Client: The target is a phosphoesterase from Bacillota: MRIGITGDTHGSAQAIRRILQQTPPIELWLHTGDYAADANRLHDATGIKTVRVRGNCDLLDDGSKFDEYLEIEGYKIWLTHGHRYIERNVQADLGYWAKQLGQDIVVFGHTHVPMAEYYAETLLVNPGSPSRPRGGSEPCFAVLTLQAGQTPQVEFFKV

The starting minibinder is: MTYILDAEAETPSGPRRARLEVRVPAGASLREDRRIVARAIMDADEKYDRFFDALARAYRRLFDQ

This is the structural model for those sequences.
Amino acid sequence: MRIGITGDTHGSAQAIRRILQQTPPIELWLHTGDYAADANRLHDATGIKTVRVRGNCDLLDDGSKFDEYLEIEGYKIWLTHGHRYIERNVQADLGYWAKQLGQDIVVFGHTHVPMAEYYAETLLVNPGSPSRPRGGSEPCFAVLTLQAGQTPQVEFFKV
Amino acid sequence: MTYILDAEAETPSGPRRARLEVRVPAGASLREDRRIVARAIMDADEKYDRFFDALARAYRRLFDQ
Repeated sequence: MRIGITGDTHGSAQAIRRILQQTPPIELWLHTGDYAADANRLHDATGIKTVRVRGNCDLLDDGSKFDEYLEIEGYKIWLTHGHRYIERNVQADLGYWAKQLGQDIVVFGHTHVPMAEYYAETLLVNPGSPSRPRGGSEPCFAVLTLQAGQTPQVEFFKV
Repeated sequence: MTYILDAEAETPSGPRRARLEVRVPAGASLREDRRIVARAIMDADEKYDRFFDALARAYRRLFDQ
């Protein structure tokens, strides 16, 4: 299953259009928040199911939760913006809670810096930002490919 | 069984206290208890956000030895 991941889109309709021009076929979109409402643009343009969470800049309550939990191809996924749980070390803080929650993959945002790495048994995925990249990163998004019994694959796409 | 997580945080109007009570099924394993209590902290109303650090410390006292 191919899963598109974006976030920290910050109201940029152009960023969403660029994502859709560069993306391979996607079966599910995950949006990490800031702004959760930008996920509506993904759904409206594609008809593809989109799951989103509230970020630290999402000030209007639109019913989005701070955390969503999915199970796809036998993998337990925690979708979060991350801002509520990151204190000192992104990887260690998210990895700790992922373990306590019994989650295999954390999809998060907040830092605007792409990441695809393991902390212990937990895969940490940050799509970066397609509109406001930080840390010298390029504007990008991620595609997570999941298949039961196979190692998760993460690929970044420039926009 | 019920886990009680007491938390205290300083605010501009003085110290504030919060309590999170989490019921777990009888016969659940310790691993299941950990998951249920961790989820309850994550799902707690956003008014508890200022207490997250204190709740996390209480969680670690209960489960991390």

Consultant: All structures and outcomes here are computed predictions, untested by experiment.

Client: Round one changes binder arginine 35 to leucine, arginine 39 to lysine, glutamate 46 to valine and tyrosine 59 to histidine. What happens?

Consultant: It ranks lower than the start. Neither design is placed reliably on the target, so contacts cannot explain these helix swaps. The start remains the template, the best design so far.

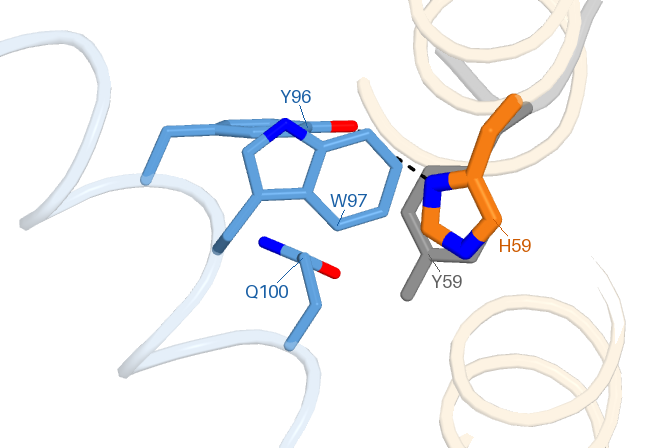
Tyrosine 59 to histidine, with the old side chain gray, the new one orange, and target Tyr96, Trp97 and Gln100 blue. Here and below, any dashes link polar atoms that lie close in one sampled model; some don't hold up in repeat predictions, and the text doesn't count them.

Client: And alanine 38 to glycine?

Consultant: That also ranks lower and is dropped. The placement is still uncertain, though flexible glycine may loosen the first helix.

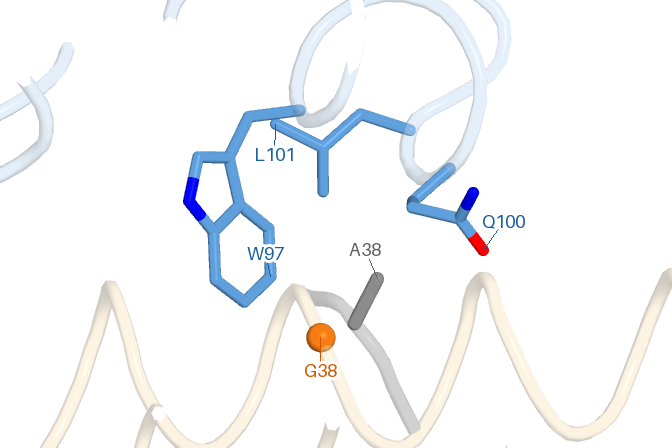
Alanine 38 to glycine, with target Trp97, Gln100 and Leu101.

Client: What about alanine 56 to leucine?

Consultant: It ranks far higher and becomes the template. The binder now has a well-defined placement, with Leu56 on its second helix resting against target Trp97. The longer hydrophobic side chain probably reaches an aromatic surface that alanine cannot.

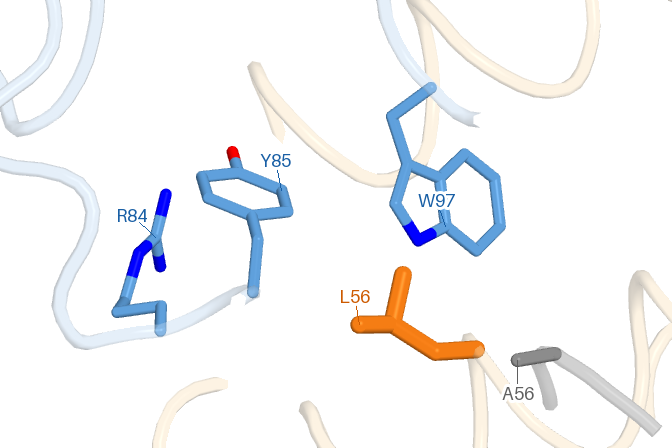
Alanine 56 to leucine, with target Arg84, Tyr85 and Trp97.

Client: Next come methionine 42 to lysine and tyrosine 59 to aspartate.

Consultant: The pair ranks far lower. In the template, Met42 nestles against target Tyr85, Trp97 and Leu101, while Tyr59 lies against target Tyr96, Trp97 and Gln100, hydrogen bonding to the last. The variant has no dependable placement, plausibly because charges suit these largely nonpolar surfaces poorly.

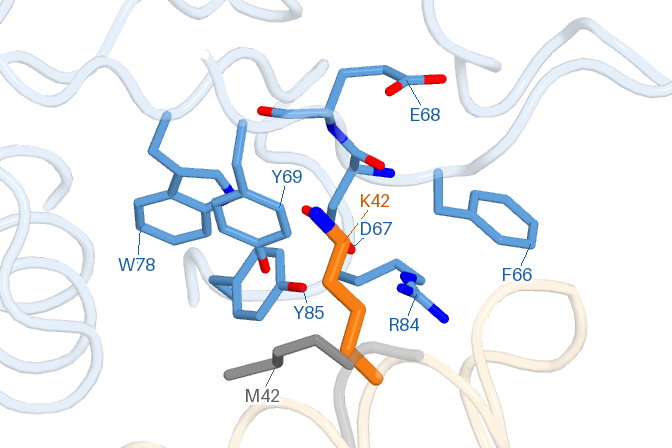
Methionine 42 to lysine, overlaid on the template's pose, with target Asp67, Tyr69 and Tyr85.

Client: Phenylalanine 52 to tyrosine, with tyrosine 59 to histidine?

Consultant: This ranks far lower again, with the placement uncertain. Binder Phe52 normally leans on target Arg84 and Tyr85. An added hydroxyl may fit badly there, or histidine may cover less of the target than Tyr59 does; this round cannot separate the two.

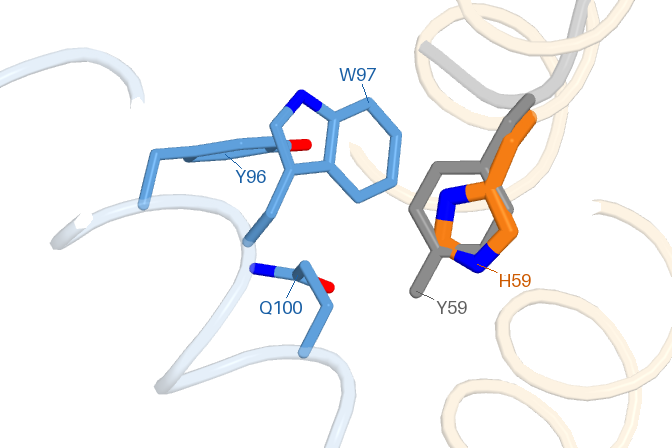
Tyrosine 59 to histidine, with target Tyr96, Trp97 and Gln100.

Client: How does aspartate 45 to threonine do?

Consultant: It ranks about level, so the template stays. Neither side chain keeps a consistent contact with the target from this spot on the first helix.

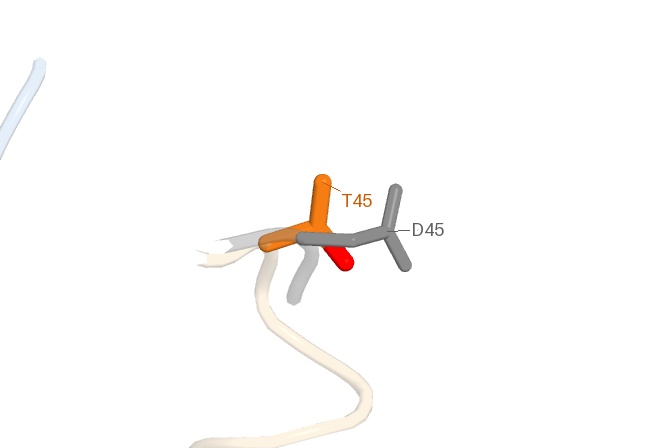
Aspartate 45 to threonine, with no target residue near enough to draw.

Client: And arginine 34 to histidine?

Consultant: This swap ranks far lower. Arg34, on the binder's first helix, hydrogen bonds to target Gln100, and the variant cannot be placed reliably. Histidine may be too short to preserve that bond.

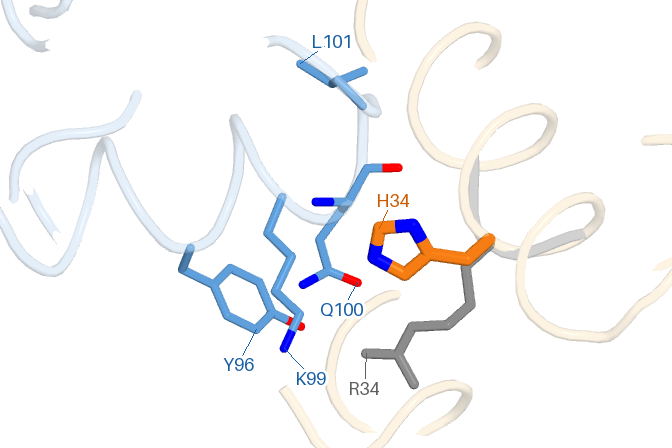
Arginine 34 to histidine, overlaid on the template's pose, with target Lys99, Gln100 and Leu101.

Client: Suppose we combine arginine 34 to proline, aspartate 43 to glutamate, aspartate 49 to phenylalanine and tyrosine 59 to isoleucine.

Consultant: The combination ranks far lower and has no clear placement. Binder Asp43 and Asp49 only graze target Tyr69 and Phe66, respectively. The other swaps remove both side chains that hydrogen bond to target Gln100, and proline may distort the helix, but no single cause is isolated.

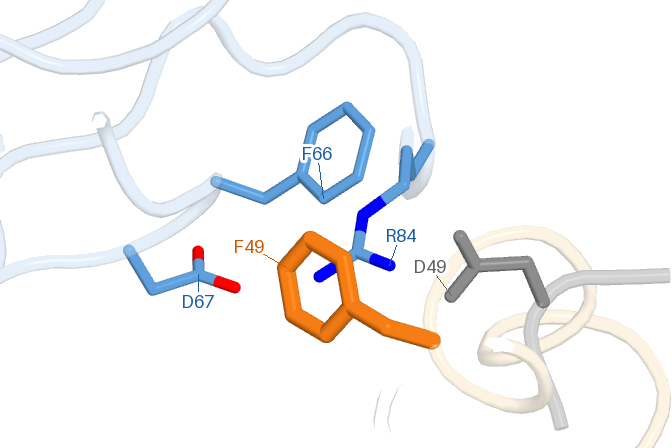
Aspartate 49 to phenylalanine, overlaid on the template's pose, with target Phe66, Asp67 and Arg84.

Client: What of isoleucine 4 to threonine and serine 13 to glutamate?

Consultant: Together they rank higher, and both join Leu56 in the template. Position 4 is on the binder's first strand and 13 is in a loop. Neither engages the target steadily before or after, so contacts leave the gain unexplained.

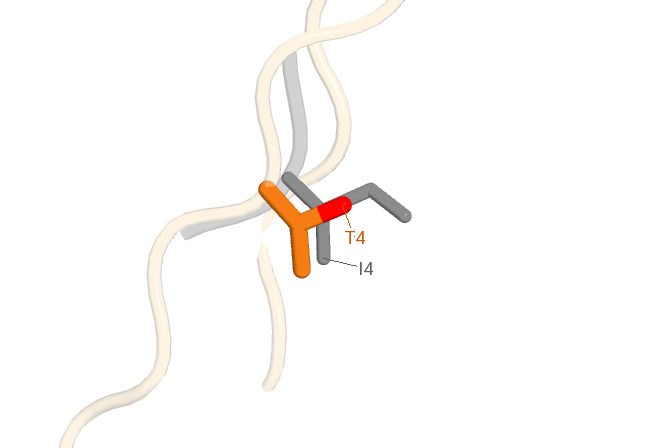
Isoleucine 4 to threonine, with no target residue near enough to draw.

Client: How about arginine 35 to glutamine, alanine 38 to tryptophan, aspartate 43 to phenylalanine and arginine 60 to valine?

Consultant: That variant ranks far lower, and its position on the target becomes unclear. In the template, Arg35 and Ala38 both sit against target Leu101, Asp43 skims target Tyr69, and Arg60 on the second helix meets target Tyr96. Tryptophan may be too bulky for alanine's space, although losing the arginine contacts could matter as much.

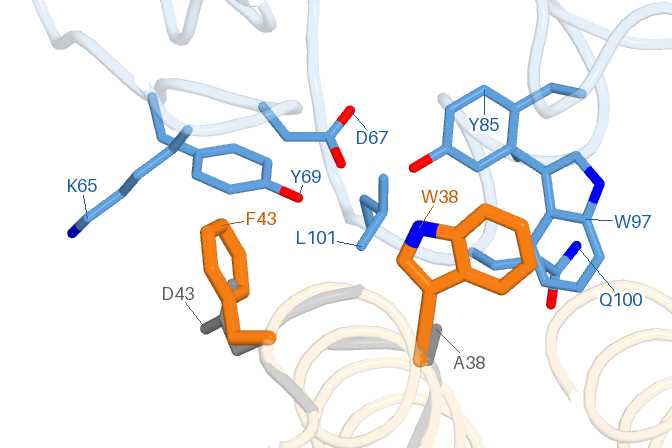
Alanine 38 to tryptophan and aspartate 43 to phenylalanine, overlaid on the template's pose, with target Tyr69, Trp97 and Leu101.

Client: Now arginine 23 to glutamate, aspartate 45 to threonine, aspartate 49 to proline and arginine 50 to glutamate.

Consultant: This set ranks higher, and all four enter the template. Binder positions 23, on the second strand, and 50, on the second helix, still have no lasting target contact. Thr45 and Pro49 brush target Phe66 and Arg84, where Asp49 only grazed Phe66.

The unchanged binder Glu46 now settles against target Lys65 and Phe66, hydrogen bonds to the Phe66 backbone, and is no longer near the like charge of target Asp61. That shift may explain the gain, though no one swap can take the credit.

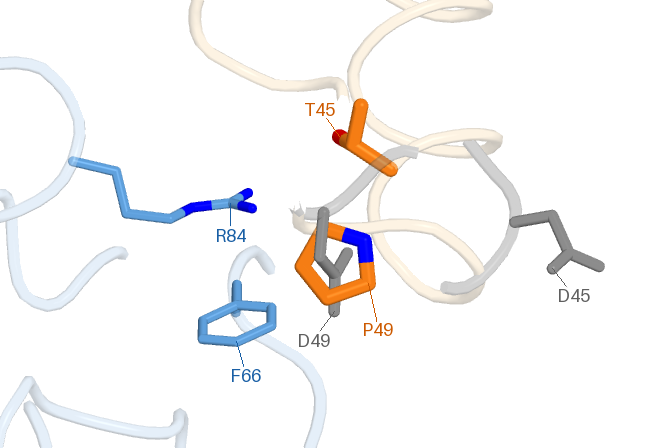
Aspartate 49 to proline and aspartate 45 to threonine, with target Phe66 and Arg84.

Client: What happens with methionine 42 to valine and glutamate 46 to aspartate?

Consultant: They rank lower, so neither is kept. Both shorten side chains on the binder's first helix. Val42 touches target Asp67 instead of the Tyr85, Trp97 and Leu101 cluster that methionine reaches.

Binder Asp46 still meets target Lys65 and bonds to the Phe66 backbone, but loses glutamate's packing against Phe66 and its bond to the Asp67 backbone, while staying near Asp67's negative charge. Lost reach at either position could account for the drop.

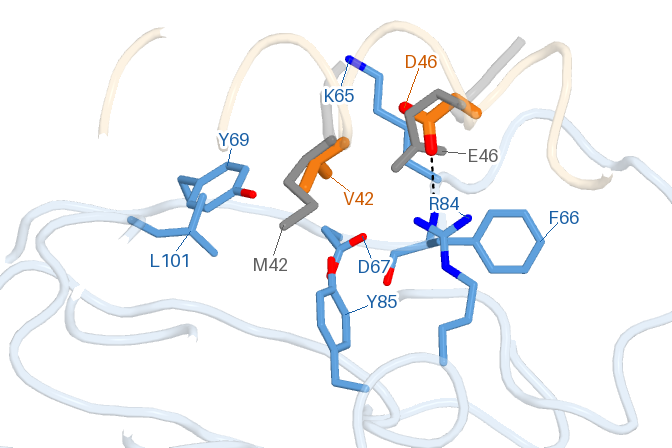
Methionine 42 to valine and glutamate 46 to aspartate, with target Lys65, Phe66, Asp67, Tyr85 and Leu101.

Client: And threonine 45 to tyrosine?

Consultant: On its own, it ranks far lower. The ring presses against target Phe66 and Arg84, which threonine only brushes. However, neighboring binder Glu46 loses its hydrogen bond to the backbone of target Asp67, and also leaves that residue's like charge. The extra bulk may push Glu46 out of a favorable position, costing more than the new packing gains.

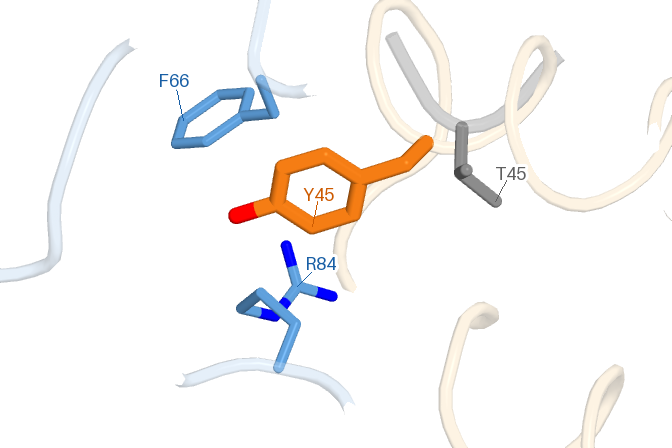
Threonine 45 to tyrosine, with target Phe66 and Arg84.

Client: Take methionine 42 to isoleucine, threonine 45 to tyrosine, tyrosine 59 to threonine and arginine 60 to tryptophan together.

Consultant: The result ranks far lower, with no settled placement. It includes the Tyr45 that fares poorly alone. It also replaces binder Met42 at the hydrophobic cluster, Tyr59 against target Trp97 and Gln100, and Arg60 against target Tyr96. Shorter, branched side chains at 42 and 59 may not span those surfaces, but their share of the loss is unknown.

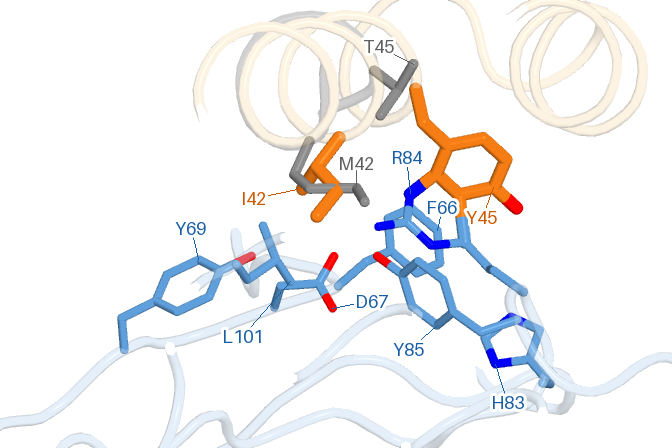
Methionine 42 to isoleucine and threonine 45 to tyrosine, with target Phe66, Arg84, Tyr85 and Leu101.

Client: Where does arginine 39 to tyrosine with tyrosine 59 to lysine rank?

Consultant: Far lower than the template. Binder Arg39, on the first helix, lies along target Tyr69 and Leu101, while Tyr59 covers target Trp97 and bonds to Gln100. The variant's placement is unreliable. Lysine probably cannot mimic tyrosine's flat ring, though the swap at 39 may contribute.

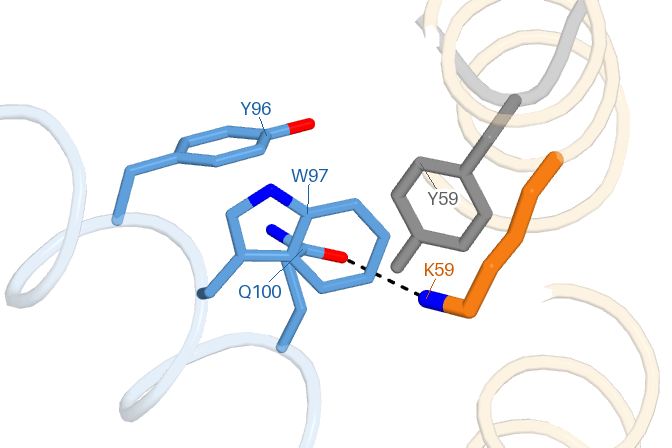
Tyrosine 59 to lysine, with target Tyr96, Trp97 and Gln100.

Client: What about glutamate 46 to lysine and aspartate 64 to glutamate?

Consultant: This pair also ranks far lower and loses its defined placement. Binder Glu46 hydrogen bonds to the backbone of target Phe66 and Asp67, presumably as an acceptor, a role lysine's side chain cannot fill. Binder Asp64, in the closing loop, touches and hydrogen bonds to target Tyr96, and lengthening it may disturb that fit.

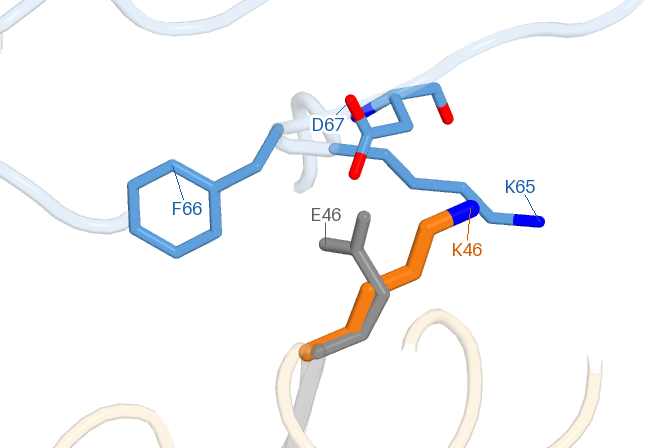
Glutamate 46 to lysine, overlaid on the template's pose, with target Lys65, Phe66 and Asp67.

Client: And alanine 38 to isoleucine, methionine 42 to lysine, aspartate 43 to lysine and glutamate 46 to arginine?

Consultant: These rank far lower, with no trustworthy placement. In the template, Asp43 has no steady partner, but Ala38 fits against target Gln100 and Leu101, Met42 meets the hydrophobic cluster, and Glu46 holds the target's loop backbone. Crowding at 38, a charge at 42 and lost hydrogen bonds at 46 are all plausible causes.

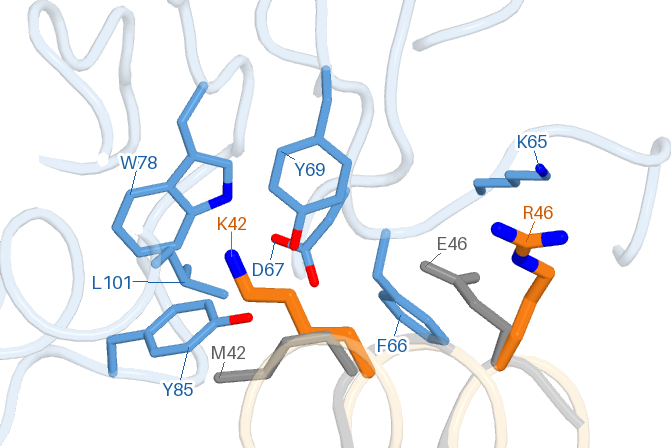
Methionine 42 to lysine and glutamate 46 to arginine, overlaid on the template's pose, with target Lys65, Phe66, Asp67, Tyr85 and Leu101.

Client: Which design ranks highest overall?

Consultant: The template from round eleven, which ranks far higher than the start. It carries Thr4, Glu13, Glu23, Thr45, Pro49, Glu50 and Leu56, and its sequence is: MTYTLDAEAETPEGPRRARLEVEVPAGASLREDRRIVARAIMDATEKYPEFFDALLRAYRRLFDQ

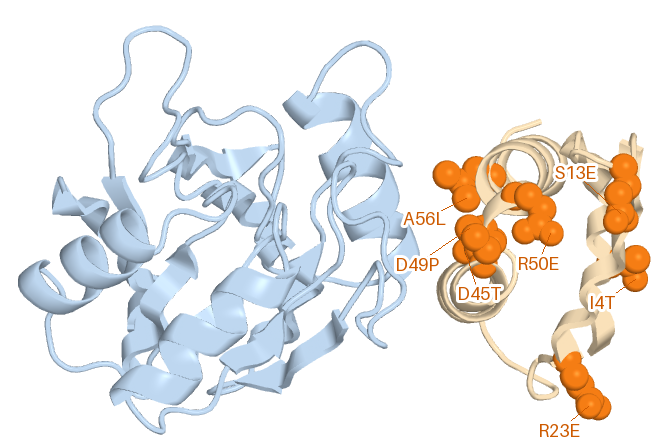
The final complex, with the target pale blue, the binder pale orange, and side chains that differ from the start as orange spheres.

Client: So what does this target want from a binder?

Consultant: The predictions favor two helices covering target Tyr85, Trp97 and Leu101 with hydrophobic side chains. Binder Leu56 has the clearest support, alongside a long, uncharged Met42, aromatic Phe52 and Tyr59, and a small Ala38. Positions 42, 52 and 59 change only in combinations, so their individual importance is inferred.

Around that center, they favor hydrogen bonds from binder Arg34 and Tyr59 to target Gln100, from binder Glu46 to the backbone of target Phe66 and Asp67, and from binder Asp64 to target Tyr96. Binder Arg35, Arg39 and Arg60 add packing with their long side chains.

Single swaps argue against histidine at 34, glycine at 38 and tyrosine at 45. Less directly, the predictions also disfavor bulk at 38, charge or branching at 42, a shorter or positive side chain at 46, and replacing Tyr59.